Reshaping a minibinder against ribosomal protein uL18

The binder covers a mostly helical surface of bacterial large ribosomal subunit protein uL18, where valine, isoleucine and alanine side chains lie among lysines and acidic residues.

Target sequence: MPATSSRQLRHRRLRKKVSGTAERPRLAIHFSGHHITAQVIDDHTGLTLASVHTTEEQFRKEKESRPNVVTSIKVGKLIAERGLAKKIKKIVFDRGGFNYHGKVKALADAARAAGFEF

Starting binder, 76 residues: QEYNDAKIKVEDGEEYILFFEKRKEDGKEYYAANMLYDIKNEEIPKFKGKKVYKTEKEMIEETKKYIKENRKKLYQ

Modelled complex:
């Protein structure tokens, strides 16, 4: 099955970055020009177990959805709360291509303070 | 449950962002302080109080008192 073999090779190259499991899923973050997305992902199943998007109702005002330090803390707290409600406590943090300072650090610190272990 | 924040100035150059919840139970509003962000140091101090207040003003003033009384312990 050529699709399985070729897809498996590409998946293995991507796996070298950061990979999550059911026992320790990946907390993936993304900052766009207008929004923040946080997802808790089991990479073995491809399932997103919990998520936060600043397009959600509680972030309706533009000031509250901007990818800044304040919003990053709210997102970090909320993704940890949602994860913990699904009995997810241990995670592996995936900052993607974003530098670990400012808003990225604030998000991670808030998630850790709210109960995620990493 | 609402995700709220307020900037708190304790003294010159000592500013925090207080993250709190505004809750309503049986028609009564109350405020639960959750987390602090130290703006100058760019850190989240140890603030384990899910302390409940009747008004936002009371919450802010009591949080300022807590910070003043616990400066040495905020990061221990």
């Amino acid at each position: 099955m050529p699709a399985t073999s070729s897809r498996q090779l590409r998946h293995r190259r991507l796996r070298k970055k950061v990979s999550g499991t059911a026992e320790r899923p990946r907390l993936a973050i993304h900052f766009s020009g207008h929004h923040i997305t946080a997802q808790v992902i089991d990479d073995h199943t491809g399932l997103t177990l919990a998520s936060v998007h600043t397009t959600e109702e509680q972030f309706r005002k533009e000031k509250e959805s901007r990818p800044n330090v304040v919003t990053s803390i709210k997102v970090g707290k909320l993704i940890a709360e949602r994860g913990l409600a699904k009995k997810i406590k241990k995670i592996v943090f995936d900052r993607g291509g974003f530098n670990y300072h400012g808003k990225v650090k604030a998000l991670a610190d808030a998630a850790r303070a709210a109960g995620f272990e990493f | 449950q609402e995700y709220n924040d307020a900037k708190i100035k304790v003294e010159d150059g000592e500013e925090y962002i207080l993250f709190f919840e505004k809750r309503k139970e049986d028609g009564k509003e109350y405020y639960a302080a959750n987390m602090l962000y130290d703006i100058k140091n760019e850190e989240i101090p140890k603030f384990k109080g899910k302390k409940v207040y009747k008004t936002e003003k009371e919450m802010i003033e009591e949080t300022k008192k807590y910070i003043k009384e616990n400066r040495k312990k905020l990061y221990q």

Target residues are always labelled as such; all others belong to the binder. Each mutant is compared with the parent sequence, the best design up to that point. All structures and effects come from computation, not experiment.

Problem: Is predicted binding diminished in the A6V+N34F+E42Q mutant?

Solution: No, it is enhanced, and this becomes the parent sequence. On strand 3, F34 lies against target K77 as asparagine did, perhaps covering the lysine's hydrocarbon stem better. V6 makes no lasting contact, and loop residue Q42 keeps the backbone hydrogen bond to target K105. Y3 and D5 gain contacts, while E21 loses its salt bridge to target K77. No single replacement can take the credit.

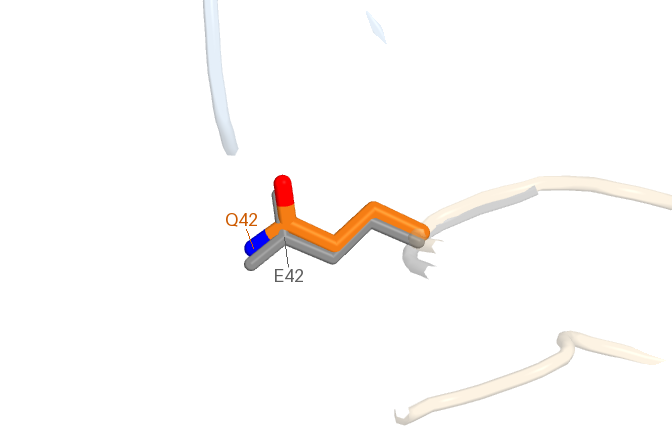
E42Q is shown alone, with the old side chain gray and the new orange; target residues, where drawn in close-ups, are blue. These views use one predicted model apiece and draw its polar contacts as dashes; the discussion ignores those that don't recur across predictions.

Problem: Would Y3W+F34L+Q42M be preferred over the parent sequence?

Solution: No, the parent is predicted to bind far better. In its loop, W3 lacks tyrosine's hydroxyl and loses the hydrogen bonds to target E81 and K74. L34 and M35 both leave target K77, and M42 merely grazes target G102.

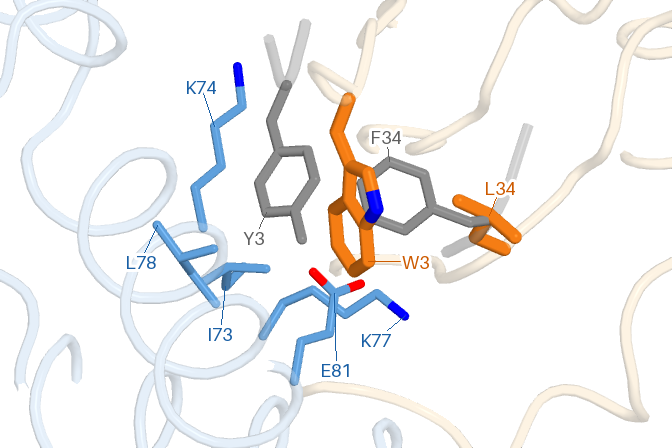
Y3W and F34L beside target K74, K77, L78 and E81.

Problem: What's the likely effect of E2A+E21R+E43R?

Solution: Likely a gain in binding, and all three replacements carry forward. On strand 2, R21 turns a repulsion with target E81 into a salt bridge, a plausible but unisolated cause. A2 stays peripheral, while R43 gives up both a salt bridge to target K105 and a repulsion with target D109.

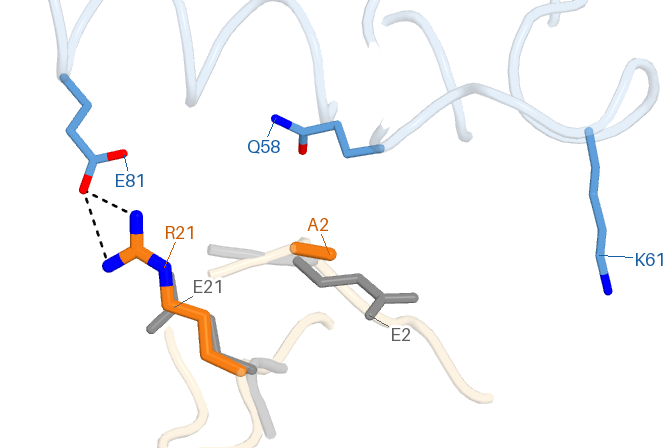
E2A and E21R with target Q58, K61 and E81.

Problem: Does Y3R+R21Y+F34W diminish modelled binding?

Solution: Yes, greatly. R3 loses tyrosine's whole network, and Y21 trades the salt bridge to target E81 for a hydrogen bond. The bulkier W34 reaches target I73, but M35 slips off target K77 and Q42 releases target K105.

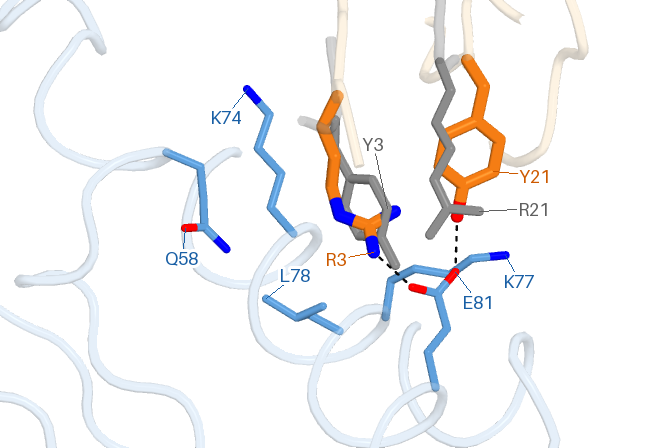
Y3R and R21Y near target K74, K77, L78 and E81.

Problem: Would Y3F+F19R+R21K engage the target better than the parent sequence?

Solution: No, its predicted binding is far worse, with no reliable placement. In the parent, F19 on strand 2 rests on target V70, I73 and K74, a largely nonpolar patch that probably suits a charged arginine poorly.

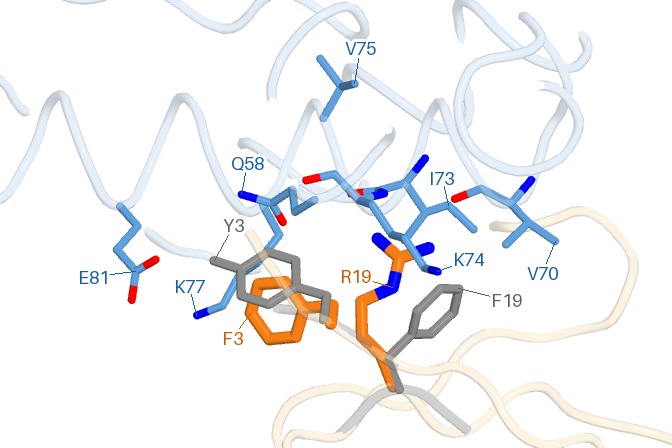
Y3F and F19R, overlaid on the parent's pose, with target V70, I73, K74 and E81.

Problem: What should be expected from D5S+F19K+Y37F?

Solution: Likely a large loss in binding. The bound position is uncertain, so explanations rest on the parent: serine cannot reproduce D5's salt bridge from strand 1 to target K74, and K19 would bring positive charge beside that same lysine.

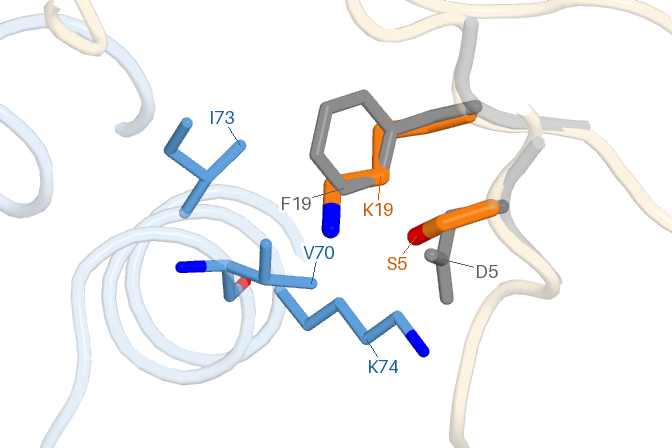
F19K and D5S, overlaid on the parent's pose, with target V70, I73 and K74.

Problem: Is computed binding weakened in A2L+F19I+Q42H?

Solution: Yes, severely, and no dependable complex emerges. Isoleucine keeps position 19 hydrophobic, so the flat ring's shape may matter too, although the two loop replacements could contribute.

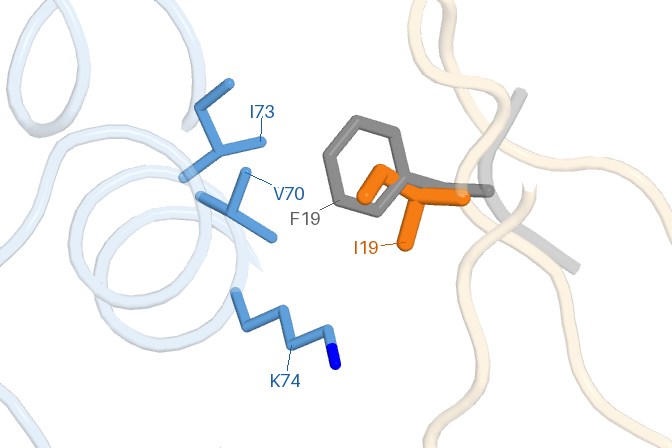
F19I with target V70, I73 and K74.

Problem: Would I17K+F19Y+I44V be favored over the parent sequence?

Solution: No, the parent is expected to bind far better, and the mutant's placement is unresolved. I17 only brushes target V70 in the parent. Y19 might bury a hydroxyl, while V44 shortens a loop side chain that lay against target D109 and A110.

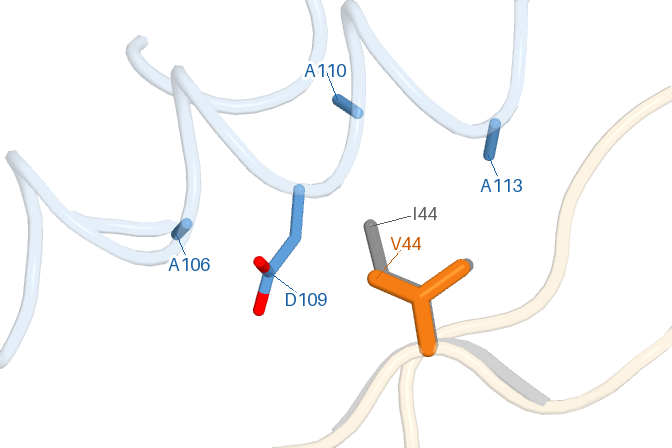
I44V, overlaid on the parent's pose, with target A106, D109, A110 and A113.

Problem: What's the likely effect of I17N+F19M+I44L?

Solution: Likely a steep loss in binding, again without a trustworthy pose. Flexible methionine and differently branched leucine remain nonpolar but may fit less snugly than F19 and I44.

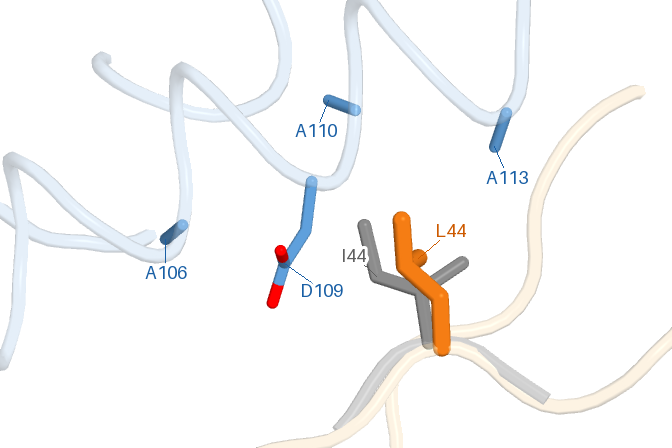
I44L, overlaid on the parent's pose, near target D109 and A110.

Problem: Is predicted binding diminished in N4K+F34N+Q42E?

Solution: Yes, it is. N34 hydrogen-bonds to target K77 where phenylalanine packed against it, suggesting that nonpolar cover serves this lysine better. E42 keeps the backbone bond, K4 stays marginal, and Y3 shifts its packing from target L78 to target E81.

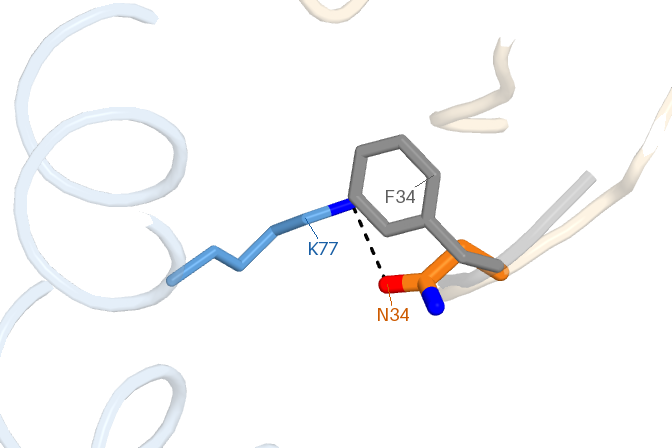
F34N beside target K77.

Problem: Would F19K+R21N+I44G be preferred for engaging the target?

Solution: No, the parent sequence is modelled to bind far better. The binder adopts another pose, with K19 against target H30 and N21 hydrogen-bonded to target Q39 and T48; G44 makes no stable contact. Removing two hydrophobic side chains and a salt bridge probably undermines the original fit.

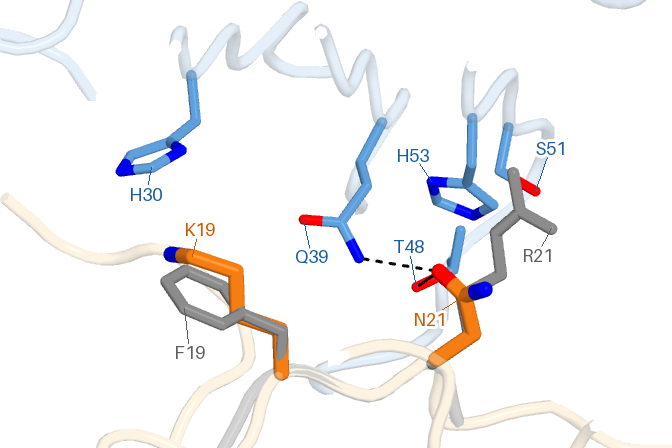
R21N and F19K with target H30, Q39 and T48, the old binder overlaid on the new pose.

Problem: How is R21L+M35L+I44F likely to affect binding?

Solution: A large loss is likely. L21 cannot pair with target E81, and on strand 3, L35 only skims target I73 where methionine spanned target K77 and A110. F44 adds contact with target I73, apparently too little to compensate.

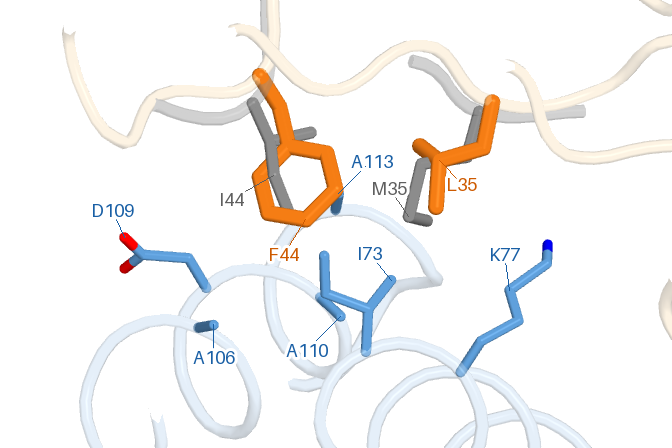
I44F and M35L among target I73, K77, D109 and A110.

Problem: Does A2E+F34N+E69K reduce computed binding?

Solution: Yes, sharply. N34 scarcely reaches target K77, and Y3 loses its packing against target K74. Neither E2 nor the helical K69 holds a target contact, so the contacts do not fully explain why this loss exceeds that of the earlier F34N mutant.

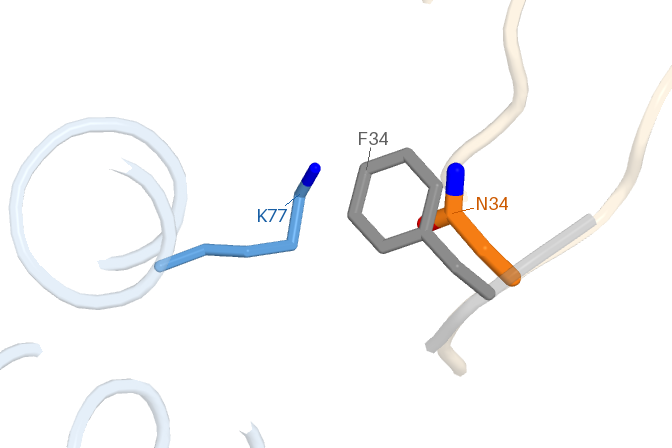
F34N with target K77.

Problem: Would Y3H+Y37F+Q42Y outperform the parent sequence?

Solution: No, predicted binding is far poorer, with no clear docking position. The shorter histidine may not reach target E81, and F37 removes the hydroxyl from a strand 3 ring that sat on target V69 and I73.

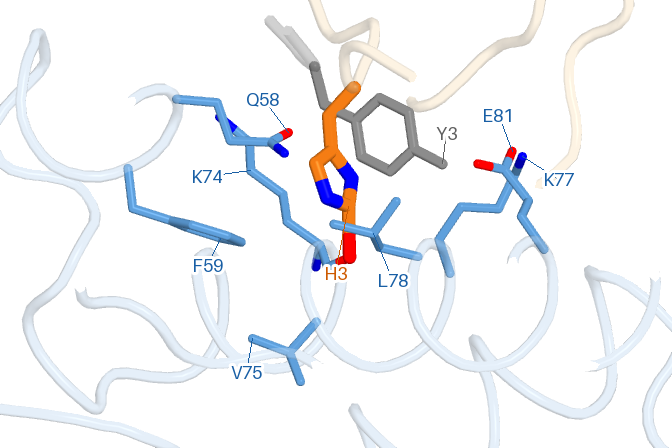
Y3H near target K74, K77, L78 and E81.

Problem: What's the probable effect of I17Y+F19M+Y37F?

Solution: Probably a large loss in binding, and the mutant cannot be placed reliably. Both rings that met target I73 are replaced, which may disrupt the hydrophobic center of the interface.

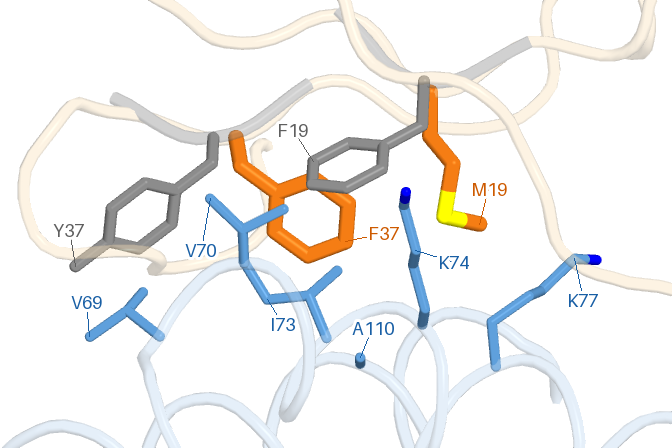
F19M and Y37F, overlaid on the parent's pose, with target V69, V70, I73 and K74.

Problem: Is modelled binding diminished in N4R+I17G+M35L?

Solution: Yes, greatly. L35 keeps target A110 but exchanges target K77 for target I73, and Y3 loses its backbone hydrogen bond to target K74. R4 remains peripheral, while glycine at 17 may loosen strand 2.

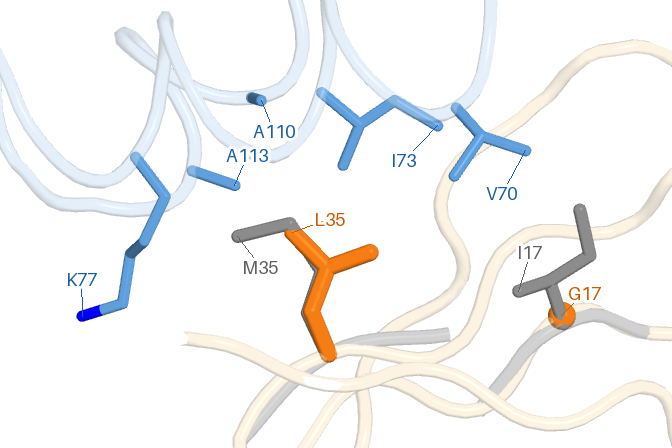
M35L and I17G with target V70, I73, K77 and A110.

Problem: Would A2S+R21Y+F34W be preferred over the parent sequence?

Solution: No, the parent is predicted to bind far better. S2 makes no lasting contact, and Y21 offers target E81 only a hydrogen bond. W34 gains target I73, but M35 loses target K77 and Y3 its backbone bond, perhaps through crowding by tryptophan.

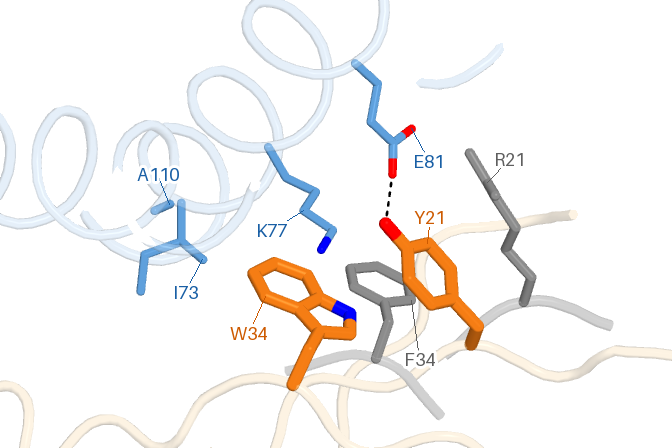
F34W and R21Y with target I73, K77, E81 and A110.

The best design carries E2A+A6V+E21R+N34F+E42Q+E43R. It has a confidently modelled interface and is predicted to bind far better than the start.

Final sequence: QAYNDVKIKVEDGEEYILFFRKRKEDGKEYYAAFMLYDIKNQRIPKFKGKKVYKTEKEMIEETKKYIKENRKKLYQ

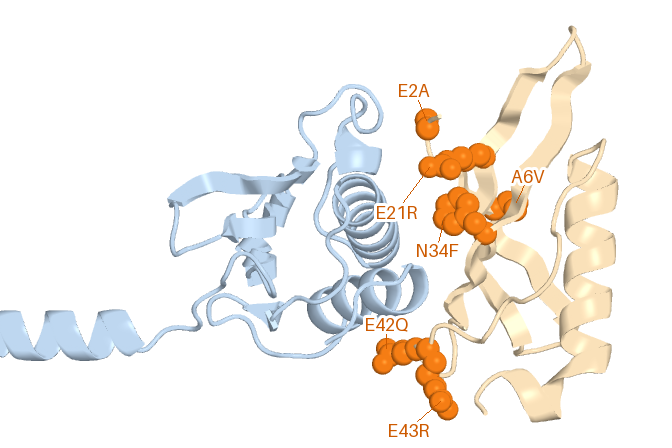
The final complex, with the target pale blue, the binder pale orange and side chains changed from the start as orange spheres.

The predictions favor aromatic cover of target V69, V70 and I73 by F19 and Y37, nonpolar packing on target K77 by F34 and M35, and I44 against target D109 and A110. Around this center they favor complementary charges, D5 for target K74 and R21 for target E81, plus a tyrosine at position 3 that both packs and hydrogen-bonds. Position 42 adds a backbone bond to target K105.

The predictions argue against replacing F19, since every such mutant loses or changes its pose. Mutants that replace Y3, Y37 or I44, remove the charge of R21, put leucine at 35, or make F34 smaller or larger also fare worse. Because replacements always come in groups, these preferences for individual positions remain inferences.